Single mutations in a minibinder against an SCP2 domain-containing protein

The target was an SCP2 domain-containing protein from Cytophagales.

Target sequence: MTAKEFLETVPPKVNPEENKDLNTALHFDLEDEQYTITVKEGVAELSEGLVGESEVTLKASPDNFVKIASGEMNPMTAMMFGKLKVSNPGAMMKYAKLLGFM

Starting binder sequence: GIEPYLREYKKIAKKHKVDFYDIVEAFLRELEATPGLTEDELIKKANKFMIRIMEEYKKRYGGDDEAELKFLLDLLKLISRVIKDYLKKNN

The two are predicted to dock like this:
């Protein structure tokens, strides 16, 4: 599974009724690939590129991102070893469950 | 030894009113007893440790994701130092 394929699965997982107060944006800077997930009143959308402003920017290689997404590597472990860089670690941990990294 | 890390862990545990001493001690003793781990091997051990902590936290203290996050961030700082020190010894 590629990084893009994983991220395409994320917007449908976000239930607007359960997340109606959620307004945020996440940037995924994966070297040669960039993506944005925008959430507006719980409705999530995926865009290519680093669109707008983000609450959290995640930097990783595409391969390491997939390891994190598959559960092979915990995001905290990835940060320990420099495989994941996060602009706001507190916010990233908040969204890890929403994004399905567990 | 591992005593300085355990002392720091005790401060973290007291701050967050949690107790995972046995799990933390076991991880530190495993690293101390196993010199020469590759980075990949160390990643696997650290990953197993962090998963175990997150599972036990939810089991024992669950229902407050913000509290869990604050604890995990403090623990991350400690374990990152342990990892860095381990890698220095093996270079």
């Amino acid at each position: 599974m590629t990084a893009k394929e994983f991220l395409e699965t994320v917007p449908p997982k976000v239930n607007p009724e359960e997340n109606k107060d959620l307004n945020t944006a996440l940037h995924f800077d994966l070297e040669d690939e960039q993506y944005t997930i925008t959430v507006k009143e719980g409705v999530a959308e995926l865009s290519e590129g680093l669109v707008g402003e983000s609450e959290v920017t995640l930097k990783a290689s595409p391969d390491n991102f997939v390891k994190i997404a598959s559960g092979e590597m915990n995001p905290m472990t990835a940060m320990m070893f420099g495989k994941l860089k996060v602009s706001n670690p507190g916010a990233m941990m908040k969204y890890a469950k929403l994004l399905g990294f567990m | 030894g591992i005593e300085p890390y355990l002392r720091e862990y005790k401060k973290i545990a007291k701050k967050h009113k949690v107790d995972f001493y046995d799990i933390v001690e076991a991880f530190l003793r495993e690293l101390e007893a196993t010199p020469g781990l590759t980075e990949d091997e160390l990643i696997k051990k650290a990953n197993k440790f962090m998963i175990r902590i997150m599972e036990e936290y939810k089991k024992r203290y669950g229902g407050d994701d913000e509290a869990e996050l604050k604890f995990l961030l403090d623990l991350l700082k400690l374990i990152s130092r342990v990892i860095k020190d381990y890698l220095k010894k093996n270079n």

All structures and outcomes described here were computed predictions, not laboratory measurements.

Our model suggested that the binder mutation L76R hindered recognition of the target. In the starting design, L76 on helix 4 rested against target M76 and M80, whereas the arginine mutant could not be placed on the target with confidence. Burying a charge between methionines was probably too costly. The starting design remained the template, meaning the best design so far, from which each mutant was made and with which it was compared.

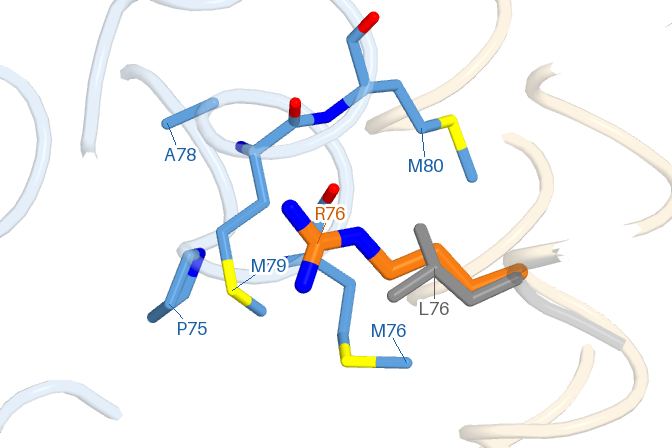
L76R is overlaid on the earlier design's pose, with the old side chain in gray, the new one in orange, and target P75, M76, A78, M79 and M80 in blue. Only one of the repeated predictions is pictured each time, with dashes for its possible hydrogen bonds; some don't hold up in repeat predictions, and the text doesn't count them.

The L76V change seemed to help predicted binding greatly. Valine kept the contacts with target M76 and M80 and added target M79. Nearby, binder L72 reached target M76, binder L73 reached target M79, and binder S80 formed a hydrogen bond to the backbone of target M80. A smaller side chain that was still nonpolar may have let helix 4 settle closer to the target. This mutant became the template.

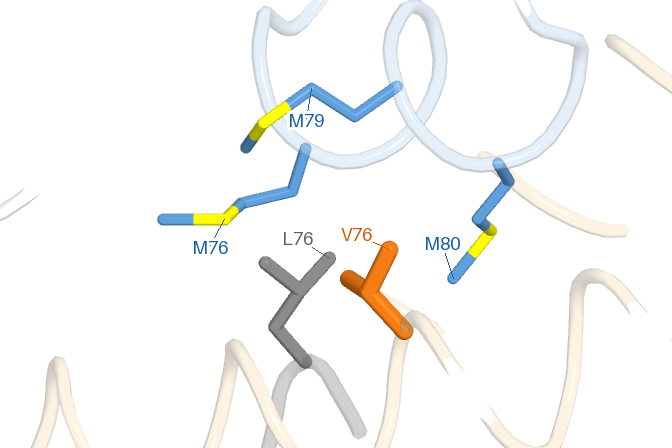
L76V is shown with target M76, M79 and M80.

Mutant L42F behaved in the model as a binder roughly equivalent to the template. At this helix 3 position, leucine and phenylalanine both lay against target F81. The aromatic ring found no additional partner, and L42 was kept.

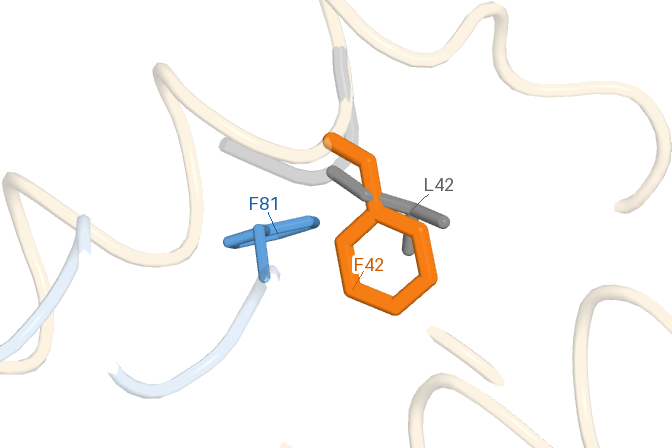
L42F is shown beside target F81.

Modeling suggested that, upon the I79M mutation, the binder gained affinity for the target. This helix 4 residue touched target M80 before and after, while binder S80 stopped packing against that methionine but kept its hydrogen bond. No new partner accounted for the gain, although a flexible, unbranched side chain may have fitted target M80 better than isoleucine did. I79M was carried forward with L76V.

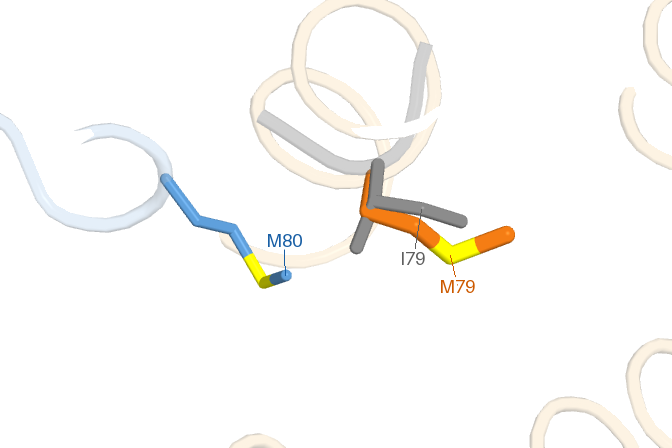
I79M is shown beside target M80.

If S80I were made, binding would probably be compromised, according to the prediction. Binder S80 on helix 4 had hydrogen-bonded to the backbone of target M80, and isoleucine offered only nonpolar contact with that residue. Binder I83 lost touch with target M80, while binder L69 picked up target G90. The serine hydroxyl was apparently worth more than the extra hydrophobic surface, and S80 was retained.

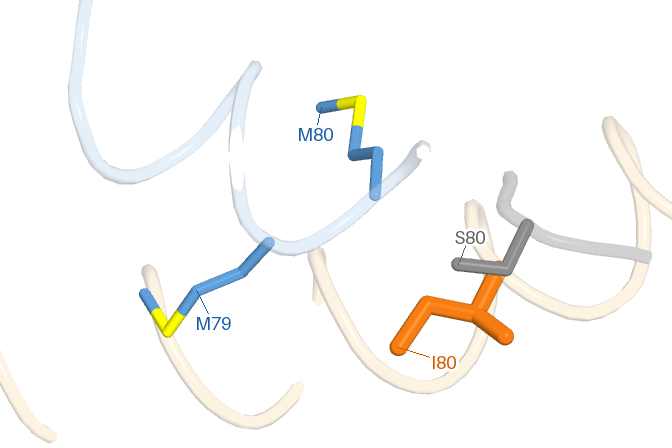
S80I is shown with target M79 and M80.

In predicted binding, M50Y against the template was about a tie. Binder M50 on helix 3 contacted target M76 and M80, and tyrosine extended this footprint to target T77. Binder I43 and A46 also met target T77, and binder F27 met target M80. The broader contact brought no evident advantage, so the mutation was not adopted.

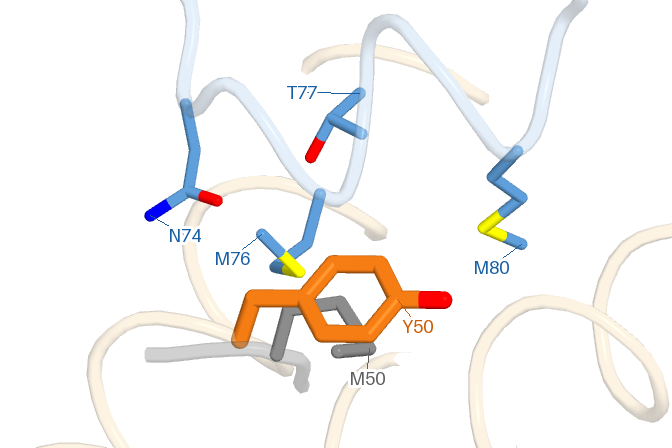
M50Y is shown with target N74, M76, T77 and M80.

Our model suggested that L73W impaired recognition of the target. Leucine and tryptophan at this helix 4 position both leaned on target M79 and P89, so the contacts did not explain the loss. The rigid indole may simply have been too bulky for the site. The template kept L73.

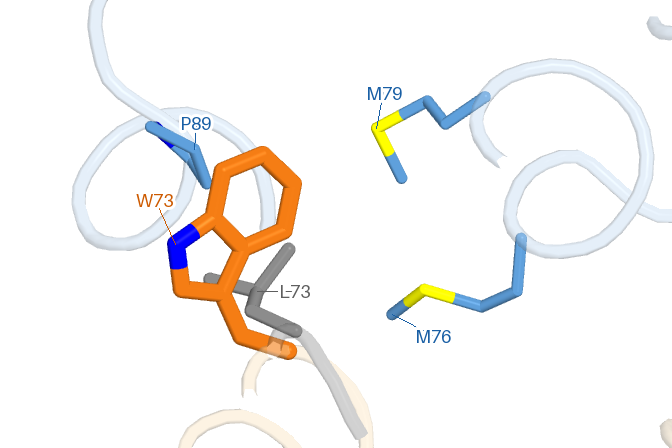
L73W is shown with target M76, M79 and P89.

The L72Y change seemed to do little to computed binding. Tyrosine on helix 4 took over the leucine's contact with target M76, and its hydroxyl made no hydrogen bond to the target. The position appeared to accommodate a ring without benefiting from it, and L72 stayed.

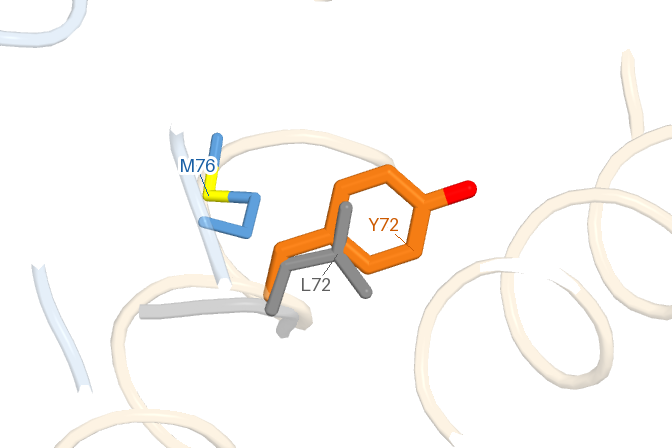
L72Y is shown beside target M76.

Mutant N47L behaved as a compromised binder in the prediction. Binder N47 on helix 3 had formed a hydrogen bond with target T77, which leucine exchanged for packing against target N74. Elsewhere, binder D65 lost its salt bridge to target K97, binder L73 moved from target M79 to M76, and binder S80 packed against target M80 in place of binder I83. Removing a polar anchor may have shifted the whole binder. The template was unchanged.

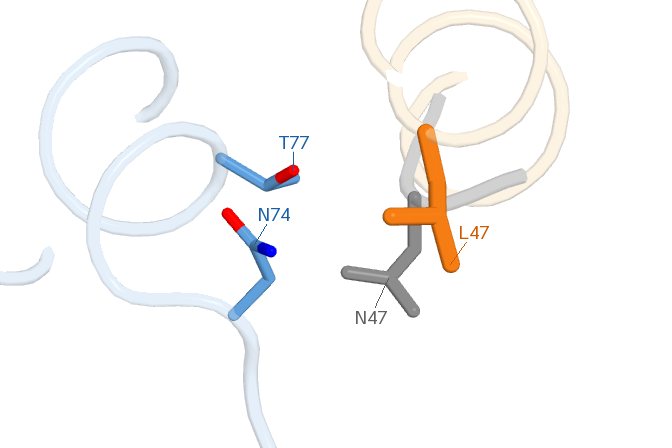
N47L is shown with target N74 and T77.

Modeling indicated that, with L69Q, the binder lost affinity for the target. Binder L69 on helix 4 had covered target P89 and M93, whereas glutamine lay against target G90 and M93. The salt bridge from binder D65 to target K97 disappeared, although binder L73 and S80 gained packing with target M76 and M80, respectively. A polar amide was probably a poor match for this largely nonpolar patch, and L69 was retained.

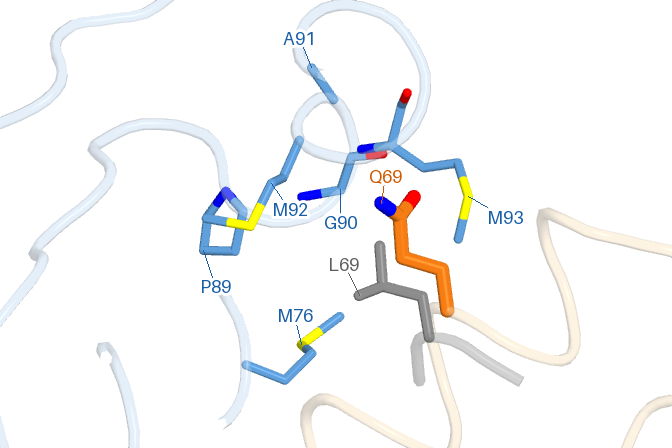
L69Q is shown with target M76 and the stretch from P89 to M93.

If I43E were made, binding would be expected to improve. Binder I43 on helix 3 had touched target F81 and K83. Glutamate preserved the contact with the ring and formed a salt bridge with the lysine, replacing the one made by binder E39. Binder N47 also gained packing against target T77. Position 43 may therefore have been the better place from which to pair an acid with target K83. I43E joined L76V/I79M in the template.

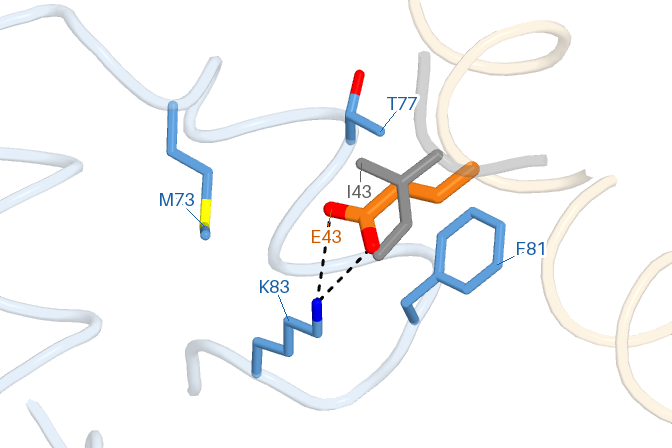
I43E is shown with target M73, T77, F81 and K83.

The comparison of I51N with the template came out about even in modeled binding. Binder I51 on helix 3 only grazed target N74, whereas asparagine hydrogen-bonded to it, and binder N47 gained a bond to the backbone of the same residue. Such bonds at the edge of an interface may do little more than replace bonds to water. The mutation was not carried forward.

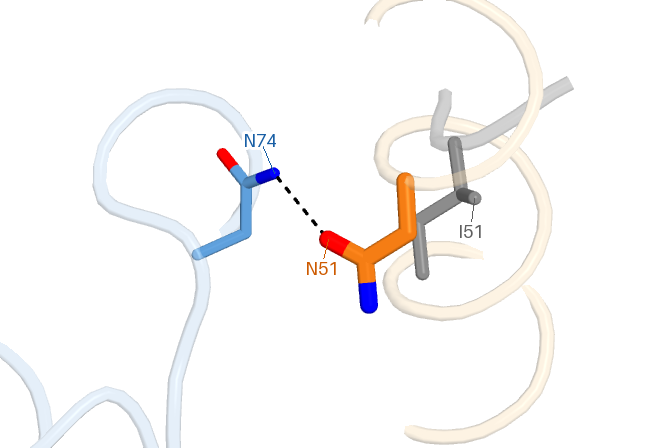
I51N is shown beside target N74.

Our model suggested that I83V had little effect on recognition of the target. The shorter side chain on helix 4 still reached target M80 and F81, and binder A46 gained contact with target M80. The extra methyl group of isoleucine appeared dispensable, but the template kept I83.

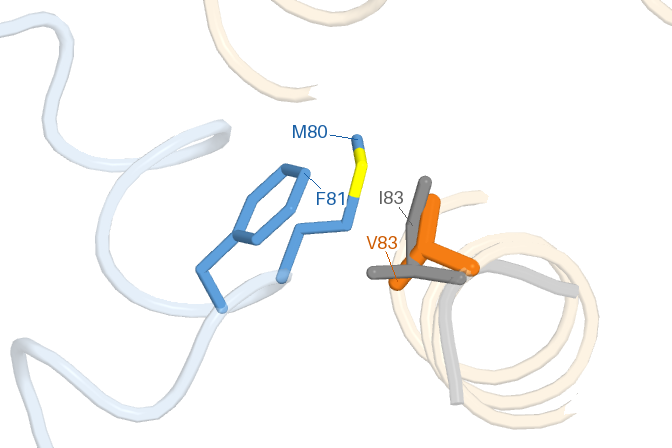
I83V is shown with target M80 and F81.

The D65V change seemed to hurt predicted binding. In this template, binder D65 on helix 4 only brushed target M93 and K97. Valine made no persistent contact with the target, and binder L73 gained contact with target M76. Even without a firm salt bridge, aspartate may have provided an attraction to the lysine that valine could not. D65 was retained.

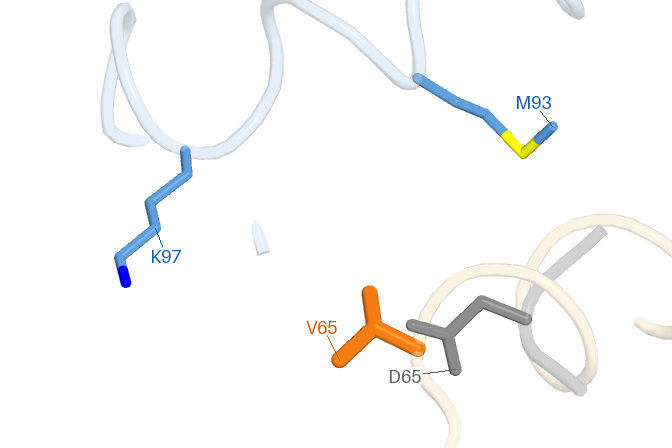
D65V is shown with target M93 and K97.

Mutant E39M behaved much like the template in computed binding. Glutamate and methionine at this helix 3 position both rested on target F81. Because binder E43 had taken over the salt bridge to target K83, the charge at position 39 was probably not needed. The template stayed as it was.

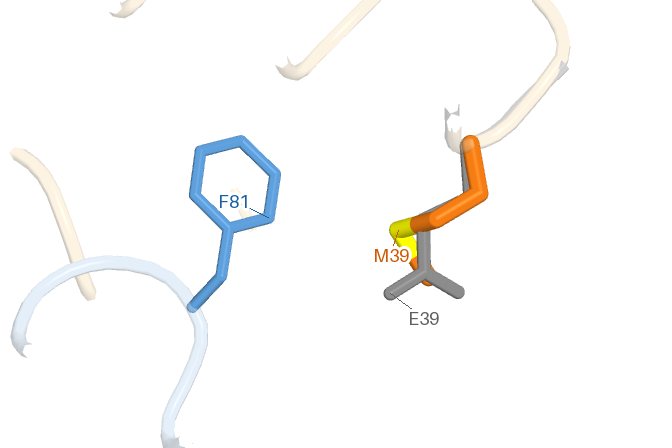
E39M is shown beside target F81.

Modeling suggested that, upon the D65L mutation, the binder lost affinity for the target. Leucine traded the aspartate's marginal contacts with target M93 and K97 for packing against target M102, and binder L73 again picked up target M76. Together with D65V, this pointed to loss of the negative charge as a likely cause, one that a new nonpolar contact did not offset. The mutation was not adopted.

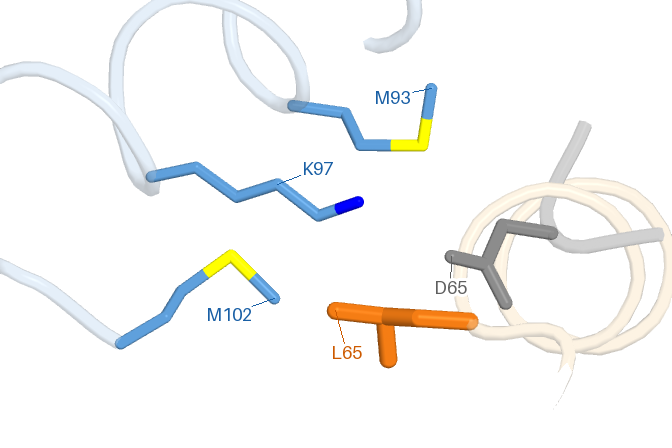
D65L is shown with target M93, K97 and M102.

If E39L were made, predicted binding would be largely untouched. Leucine lay against target F81, as glutamate and methionine had, suggesting that the aliphatic part of any of these side chains was sufficient. E39 remained in the template.

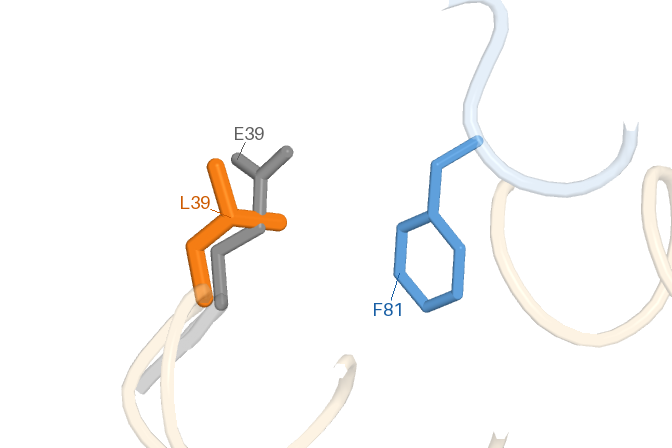
E39L is shown beside target F81.

Between N47Q and the template, neither had a clear advantage in predicted binding. Asparagine had both hydrogen-bonded to and packed against target T77. The longer glutamine bonded to the backbone of target E72 and N74 and lay against target N74 and T77. Set beside N47L, this suggested that a hydrogen-bonding side chain mattered more than its exact partner. N47 was kept.

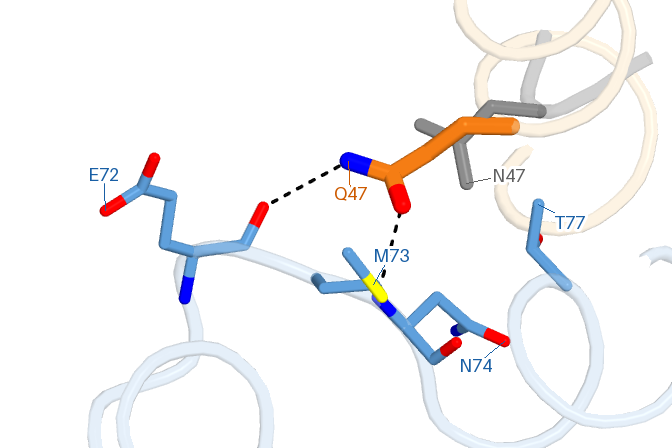
N47Q is shown with target E72, M73, N74 and T77.

Our model suggested that A46L severely hindered recognition of the target. Binder A46 on helix 3 sat against target F81. Leucine touched both target M80 and F81, but binder N47 lost its packing against target T77. Alanine probably occupied a tight space in which a larger side chain held helix 3 away from its preferred position. The template kept A46.

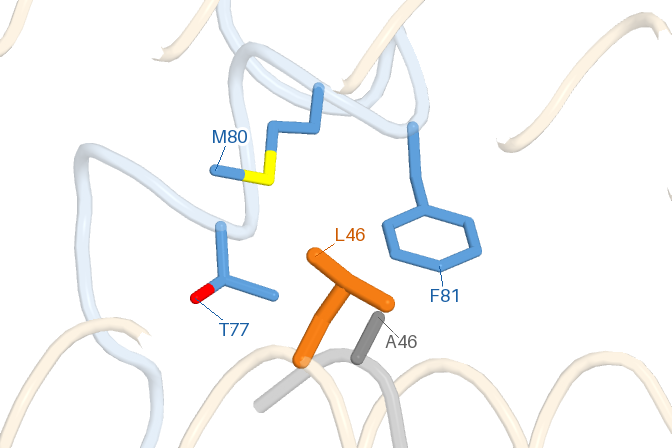
A46L is shown with target T77, M80 and F81.

The best design overall was I43E/L76V/I79M. It was predicted to bind far better than the starting design, and its interface was modeled with confidence.

Final binder sequence: GIEPYLREYKKIAKKHKVDFYDIVEAFLRELEATPGLTEDELEKKANKFMIRIMEEYKKRYGGDDEAELKFLLDLVKLMSRVIKDYLKKNN

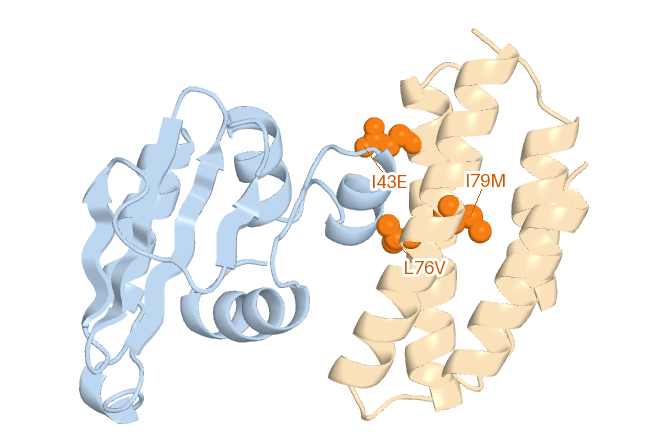
The whole final complex is shown with the target in pale blue, the binder in pale orange and the side chains of I43E/L76V/I79M as orange spheres.

Taken together, the predictions favored a binder that covered target M76, M79, M80 and F81 with nonpolar side chains of suitable size. On binder helix 4, this meant a compact valine at 76, methionine at 79, leucine at 72 and isoleucine or valine at 83, with leucines at 73 and 69 extending the surface to target P89 and M93. On binder helix 3, it meant a small residue at 46, flanked by hydrophobic residues at 42 and 50. The favored polar groups on the binder were glutamate at 43 for target K83, an amide at 47 for the region around target N74 and T77, serine at 80 for the backbone of target M80, and aspartate at 65 near target K97.

Binder positions 39, 42, 50, 51, 72 and 83 tolerated the mutations tried without a predicted gain, even where contacts were added. The predictions argued most strongly against bulk at 46. They also disfavored arginine at 76, tryptophan at 73, glutamine at 69, and nonpolar replacements for the polar residues at 47, 65 and 80.